Designing a minibinder against a bacterial DUF4833 domain-containing protein

The target was a bacterial DUF4833 domain-containing protein: MKPLNPYAHLFNALHIITRSLNENQVIYEAALDEAGFSINDPVNIYWIMYGKKGTTTAPLNTIEKKIGYGIEITTATREEVGFYVKSLPENPIKAVITRDKDETTARALMYINGEESVVSQIYIKSKSSFPLPKVIYIDITGVSVKTGKEITERITPKK

The starting binder: MSKNTRPKFSEEQEEKLIKLFLKVFSPEKLFSALDEIFDRGDGNFDKVAAELEKALEELEEED

Folding the sequences together gives this model.
């Protein structure tokens, strides 16, 4: 039985962040044009918000972009974008173009338990705590390039 | 609270809030902190700053 990534079927989706705190999610989506990654803004990041009146999207606010859910681009070409989620500076991601027949898509590569993998989901397990919110662990899930099997690494935040 | 847009802070306000967040939370902990602190402050600068000061005070007591 494999874990469900509810957005694995979205065009150009690189990975998602899910959280135990609520059902809202952050989508990291490749911005592609005819030539590959968009030069100016190669990764679109937005919230999917689930509510009583249906599903909506919202941009990251400025602070979320600058810390937390935002990314830092380290390299960028039409074929390849290196970045990391700012709250995960030790877990760099490499987004690459995949061409299959006439289709051009992108996938995100990351080392998971030391194995190069196609990452799909980063899950944040947190504990609602006043006044000091806490993160219990972070699970990074993907599919190992070598074995083709699903793999998950658990990160425990320091202190 | 159902809006797609959020109140914008001035550049000075953003800088102050970022400093406070980084003072209290290591990078990985920012995931939970951003969610909860912004919710508690209802997008209002003074309320968000107050929530961060409460969190800082708690962190220092745990030290």
């Amino acid at each position: 039985m494999k874990p469900l990534n509810p957005y694995a079927h979205l065009f150009n989706a690189l990975h998602i962040i899910t959280r135990s705190l609520n059902e809202n999610q952050v989508i990291y989506e490749a911005a592609l044009d005819e030539a590959g990654f968009s030069i100016n803004d190669p990764v679109n990041i937005y919230w999917i918000m689930y509510g009583k009146k249906g599903t909506t999207t919202a941009p990251l606010n400025t602070i979320e972009k600058k810390i937390g859910y935002g990314i830092e681009i380290t390299t960028a070409t039409r074929e390849e974008v290196g970045f990391y989620v700012k709250s995960l500076p030790e877990n760099p991601i490499k987004a690459v173009i995949t061409r299959d027949k006439d289709e051009t898509t992108a996938r995100a590569l990351m080392y998971i338990n030391g194995e190069e993998s196609v990452v799909s989901q980063i899950y944040i397990k947190s504990k609602s705590s006043f006044p000091l919110p806490k993160v219990i662990y972070i699970d990074i899930t993907g599919v190992s390039v070598k074995t083709g099997k699903e793999i998950t690494e658990r990160i425990t935040p320091k202190k | 609270m159902s809006k797609n847009t959020r109140p914008k802070f001035s550049e000075e306000q953003e800088e102050k809030l970022i400093k406070l967040f980084l003072k209290v939370f290591s990078p990985e902990k920012l995931f939970s902190a951003l969610d909860e602190i912004f919710d508690r402050g209802d997008g209002n600068f003074d309320k968000v700053a107050a929530e961060l000061e409460k969190a800082l005070e708690e962190l220092e007591e745990e030290d």

All structures and binding effects described here were computed, not measured.

1. The replacement E14S gave a predicted gain and was carried forward. In the binder's first helix, Glu14 had hydrogen-bonded to target Thr62. Serine gave up that bond but stayed against target Thr62 and Ile63, while binder Pro7 gained a backbone hydrogen bond to target Asn61. Perhaps the smaller side chain let the preceding loop settle.

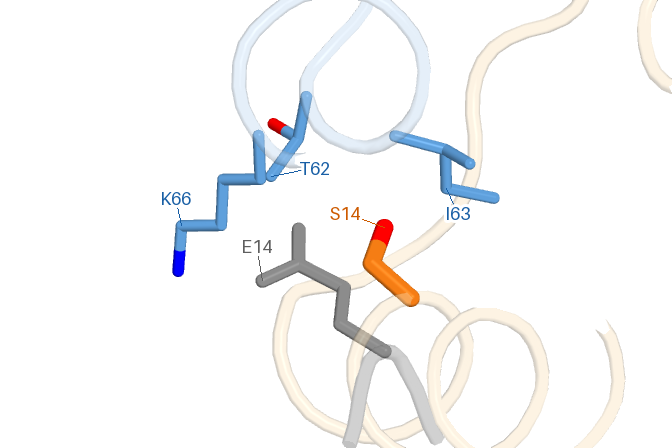
E14S beside target Thr62, Ile63 and Lys66, with the old side chain gray, the new one orange and target residues blue. Dashes in these pictures mark polar contacts in a single prediction; only those that persist from model to model count as bonds in the text.

2. K29A/L30V/D35E/E51D ranked far worse than the current lead. In the binder's second helix, the longer Glu35 kept the salt bridge to target Arg19 but hydrogen-bonded to target Asn22 instead of Tyr69. Binder Ala29 let go of the target's tail, Val30 still met target Ile67, and Asp51 had no lasting contact. No single replacement could be blamed.

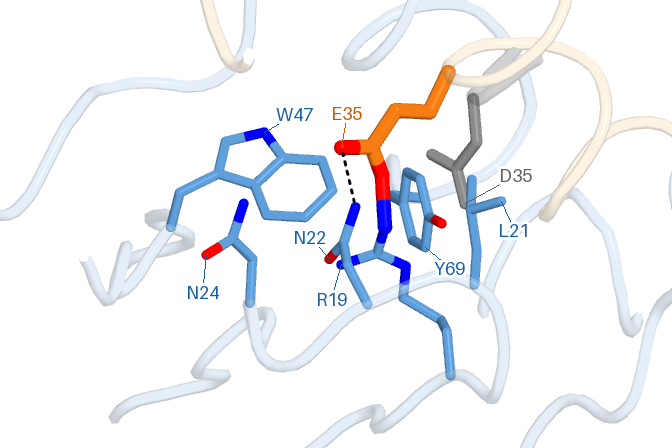
D35E with target Arg19, Asn22 and Tyr69.

3. With E28I/R40Y, the modelled interaction got weaker. Binder Ile28 kept glutamate's contacts and added target Leu88. Binder Arg40 had hydrogen-bonded to the target backbone at Ser129 and Pro131, whereas tyrosine found no steady partner, suggesting that its rigid ring fitted poorly beside this loop.

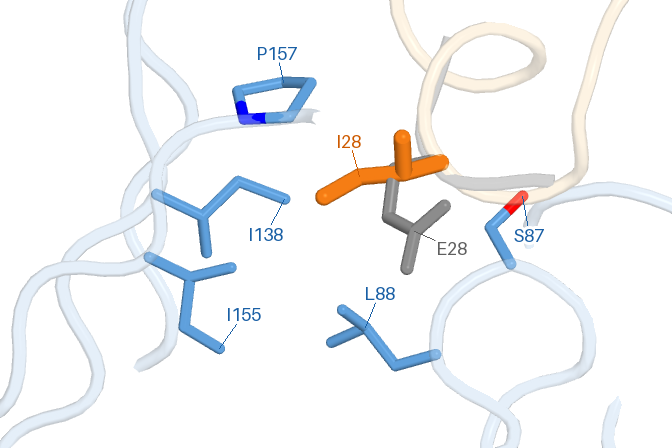
E28I near target Leu88, Ile138 and Pro157.

4. L34I brought a predicted loss. Binder Leu34 had rested against target Glu64; isoleucine met Ile67 instead, and binder Glu28 lost its backbone hydrogen bond to target Ser87. Since the two side chains are equal in size, shape probably mattered in this part of the second helix.

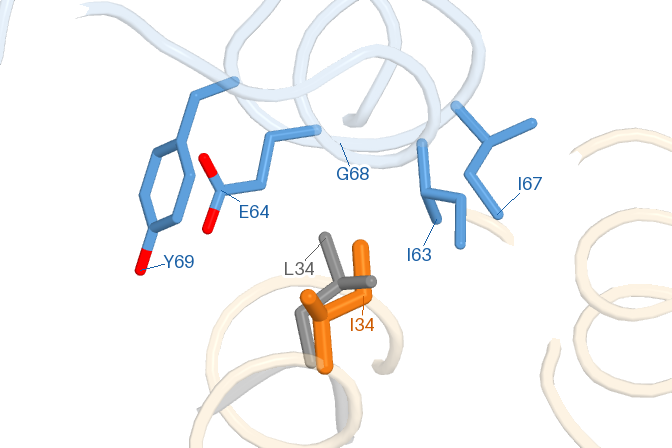
L34I among target Glu64, Ile67 and Tyr69.

5. E28I/K29Q ranked better and became the current lead. Binder Ile28 lost the backbone bond to target Ser87 but offered a nonpolar partner to target Ile138 and Pro157. Binder Gln29 hydrogen-bonded to the target backbone at Val135 and Lys159, where lysine had used Lys158. E28I had also appeared in candidate 3, so the accompanying replacement evidently mattered.

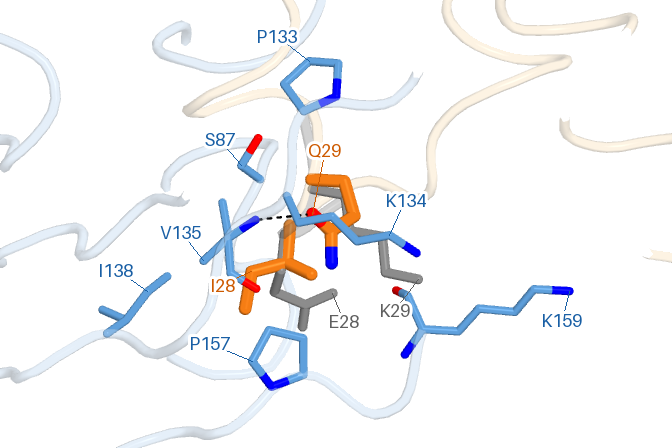
E28I/K29Q beside target Val135, Ile138, Pro157 and Lys159.

6. F31P/S32T/D42G/E51H strengthened the modelled interaction, and all four replacements were kept. Binder Phe31 had reached a largely hydrophobic patch including target Ile17, Val85 and Leu88; the compact proline sat against target Gly68, Tyr69, Ser87 and Ile124. Binder Thr32 hydrogen-bonded to target Ser126, which serine had only grazed. In the binder's third helix, His51 leaned on target Phe130, while the binder's loop position 42 stayed off the interface. Their separate contributions were unresolved.

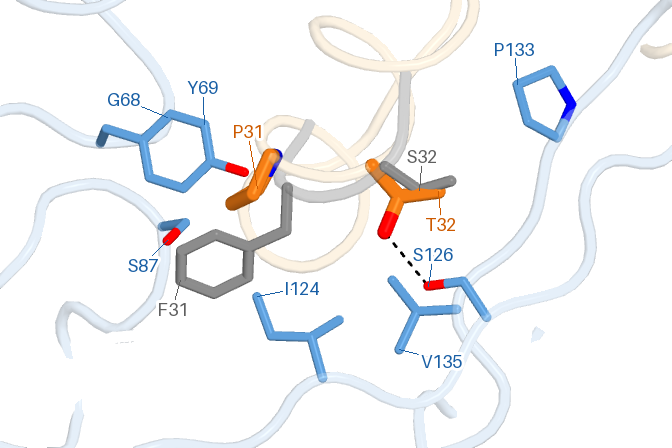
F31P/S32T with target Gly68, Tyr69, Ile124 and Ser126.

7. K3M/L34K/E36I/E58D produced a large predicted loss. Binder Lys34 formed a salt bridge with target Glu64 but gave up leucine's packing against Ile67 and Tyr69. Binder Met3 lost the salt bridge to target Glu23, Ile36 could not hydrogen-bond to target Ser128, and the shorter Asp58 fell out of contact. Any of these could have contributed.

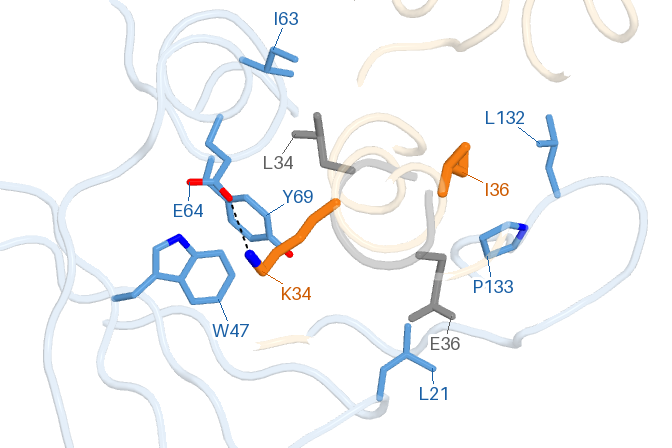
L34K/E36I near target Trp47, Glu64 and Pro133.

8. P31R ranked far worse. Binder Pro31 had nestled against target Gly68, Tyr69, Ser87 and Ile124, but with arginine the binder could not be placed reliably. A long, charged side chain plausibly did not suit a site that had accepted nonpolar rings.

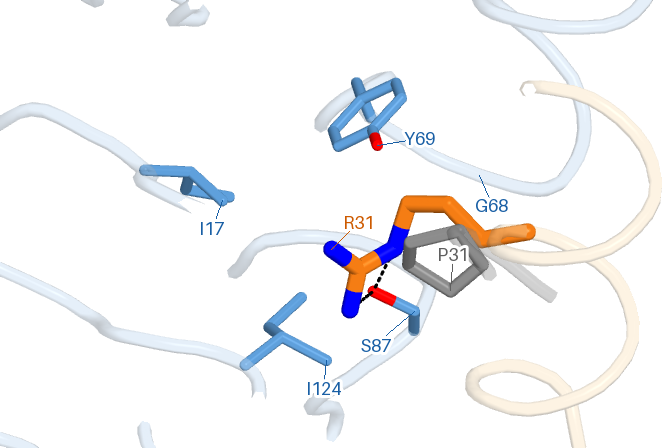
P31R with target Tyr69, Ser87 and Ile124.

9. The candidate N4R/F25M/L34F/E36L was expected to be a much weaker binder. Its Phe34 touched more of the target than leucine had, adding Ile63 and Gly68. However, binder Arg4 left target Met49, Met25 lost target Pro133, and Leu36 lacked the hydrogen bond to target Ser128. Broader packing at one position apparently could not offset the other changes.

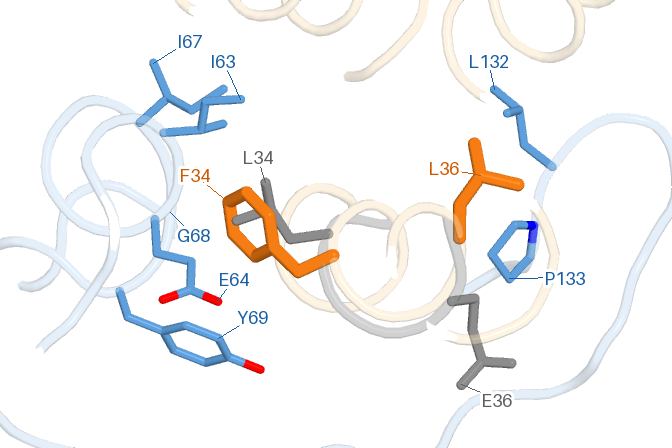
L34F/E36L beside target Ile63, Gly68 and Pro133.

10. K54I/E62A left the ranking about the same and was not adopted. In the binder's third helix, Ile54 added target Phe130 to the existing Pro131 contact, while Ala62 removed a salt bridge to target Lys134. The effects may have cancelled, or both may have been small.

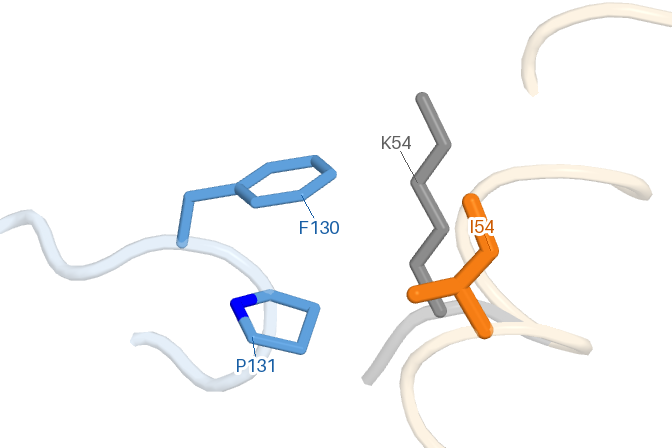
K54I beside target Phe130 and Pro131.

11. P7A/I18R weakened the modelled interaction. Binder Ala7 lost proline's backbone hydrogen bond to target Asn61, perhaps because the loop became more flexible. Binder Arg18 lost isoleucine's contact with target Ile63 and brought a positive charge near target Lys66, a potentially unfavorable pairing.

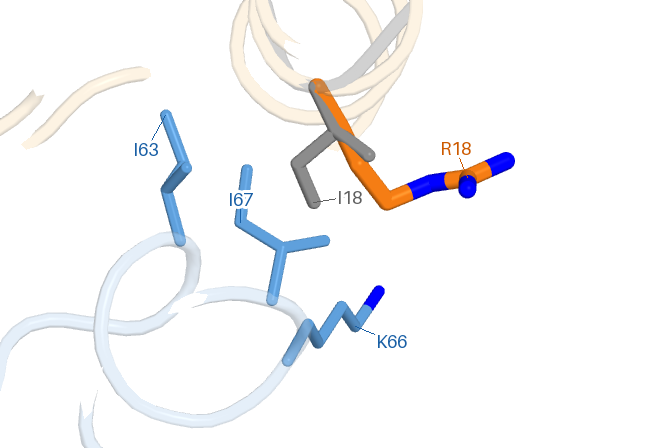
I18R near target Ile63, Lys66 and Ile67.

12. For I28Q/K54Y, predicted binding was essentially unchanged, and the current lead stayed. Binder Gln28 met target Ile138 and Pro157 just as isoleucine had, hinting that this position need not be hydrophobic. Binder Tyr54 kept target Pro131 and added Phe130, without evident benefit.

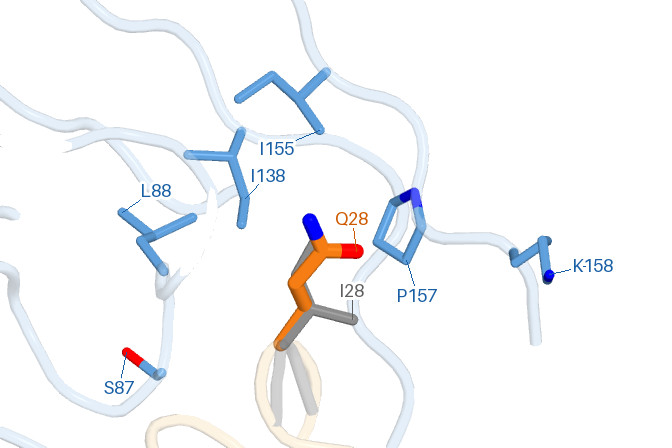
I28Q with target Ile138 and Pro157.

13. S14N/D35N ranked about level with the current lead and was set aside. Binder Asn14 preserved serine's contacts with target Thr62 and Ile63. Binder Asn35 exchanged the salt bridge to target Arg19 for a hydrogen bond and kept the bond to Tyr69, suggesting that geometry mattered more here than charge.

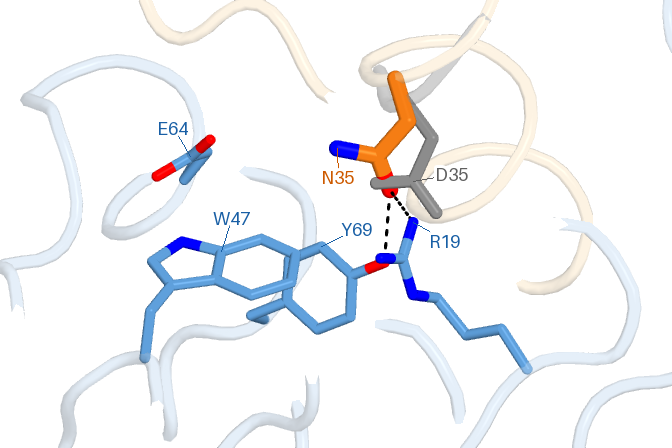
D35N beside target Arg19 and Tyr69.

14. With I28P/Q29D/F38Y/A55G, the modelled interaction got far weaker. Binder Pro28 lost target Ile138, and Asp29 kept its hydrogen bond to target Val135 but no longer packed there. Binder Tyr38 gained a hydrogen bond to target Asn61 while leaving Ile63, and Gly55 only brushed target Leu132. Thinner packing was a plausible cause, and proline and glycine can also destabilize helices.

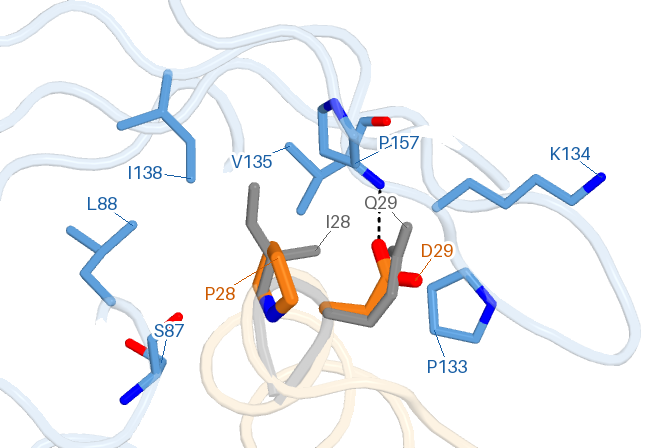
I28P/Q29D near target Val135, Ile138 and Pro157.

15. R40L/L59S made little predicted difference and was not retained. Binder Leu40 lost arginine's hydrogen bonds to target Ser128, Ser129 and Pro131, and Ser59 scarcely reached target Leu132. Those contacts therefore seemed dispensable, although a new hydrogen bond from binder His51 to the target's Pro131 backbone may have compensated.

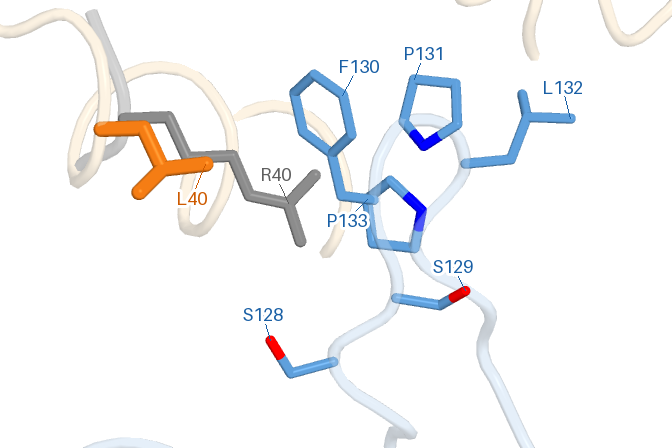
R40L beside target Ser128, Ser129, Phe130 and Pro131.

16. F9I/I18V/T32I/E36I led to a large predicted loss. The binder's smaller Ile9 and Val18 both lost target Ile63, while its Ile32 and Ile36 could not supply the hydrogen bonds to target Ser126 and Ser128. The binder also shifted, bringing its Asp35 near the like-charged target Glu64, so the damage may have had several sources.

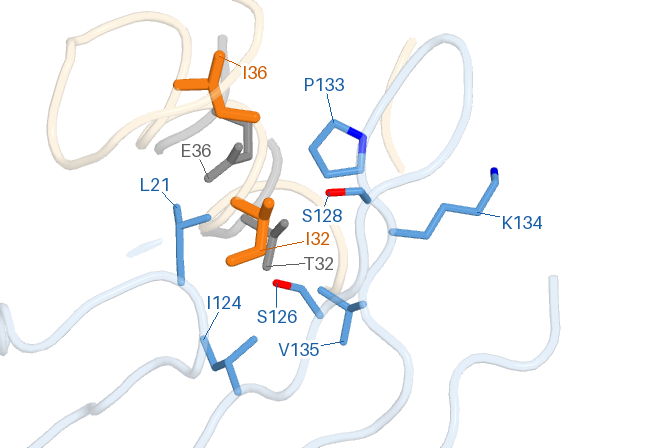
T32I/E36I with target Ser126, Ser128 and Pro133.

17. N4H/I28L was expected to bind about as well as the current lead, which remained in place. Binder His4 lay against target Met49 as asparagine had. Binder Leu28 kept target Ile138 and Pro157 and added Val135, again suggesting a tolerant position.

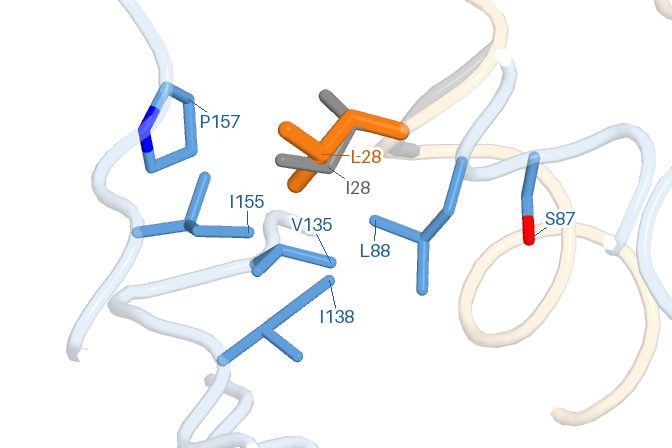
I28L among target Val135, Ile138 and Pro157.

18. N4D/P31V/T32S/L34K ranked far worse. The binder shifted, its Asp4 adding target Ala58 and its Val31 making backbone hydrogen bonds to target Tyr69 and Ser87. Binder Ser32 lost the bond to target Ser126, and Lys34 again traded packing against target Ile67 and Tyr69 for a salt bridge to Glu64. The echo of candidate 7 cast suspicion on lysine without isolating it.

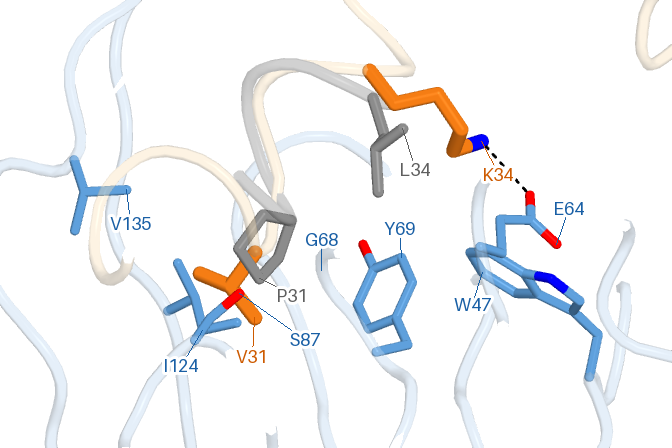
P31V/L34K near target Glu64, Tyr69, Ser87 and Ile124.

The best design overall was candidate 6, which carried E14S/E28I/K29Q/F31P/S32T/D42G/E51H. It ranked far better than the start and had a confidently predicted interface.

Its sequence was: MSKNTRPKFSEEQSEKLIKLFLKVFSPIQLPTALDEIFDRGGGNFDKVAAHLEKALEELEEED

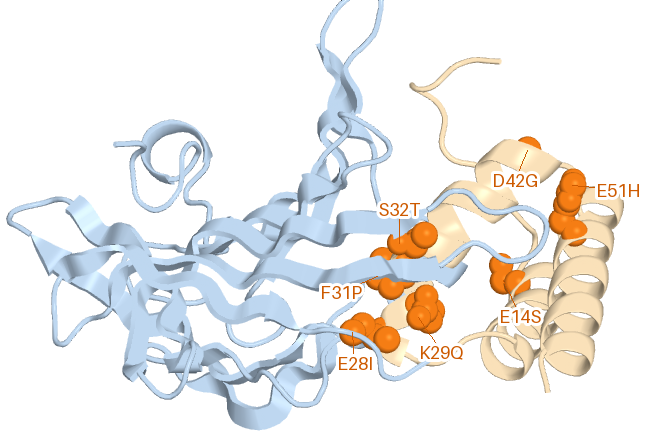
The final complex, with the target pale blue, the binder pale orange and side chains that differ from the start as orange spheres.

For this target, the predictions favored an interface built around the binder's second helix. They favored leucine at binder position 34, against target Glu64, Ile67 and Tyr69, and a nonpolar ring at 31, proline in the best design. Around these sat the binder's polar side chains: Gln29 bonding to target Val135, Thr32 to target Ser126, Glu36 to target Ser128, and a short aspartate or asparagine at 35 to target Arg19 and Tyr69. The binder's hydrophobic Phe9, Ile18, Phe21 and Phe38 covered target Ile63, and serine was preferred to glutamate at binder position 14. Binder positions 28 and 54 tolerated several side chains.

The predictions argued most directly against arginine at binder position 31 and isoleucine at 34. They also disfavored lysine or phenylalanine at 34, hydrophobic residues at 36, and replacements that uncovered target Ile63, although that evidence came from candidates with several changes at once.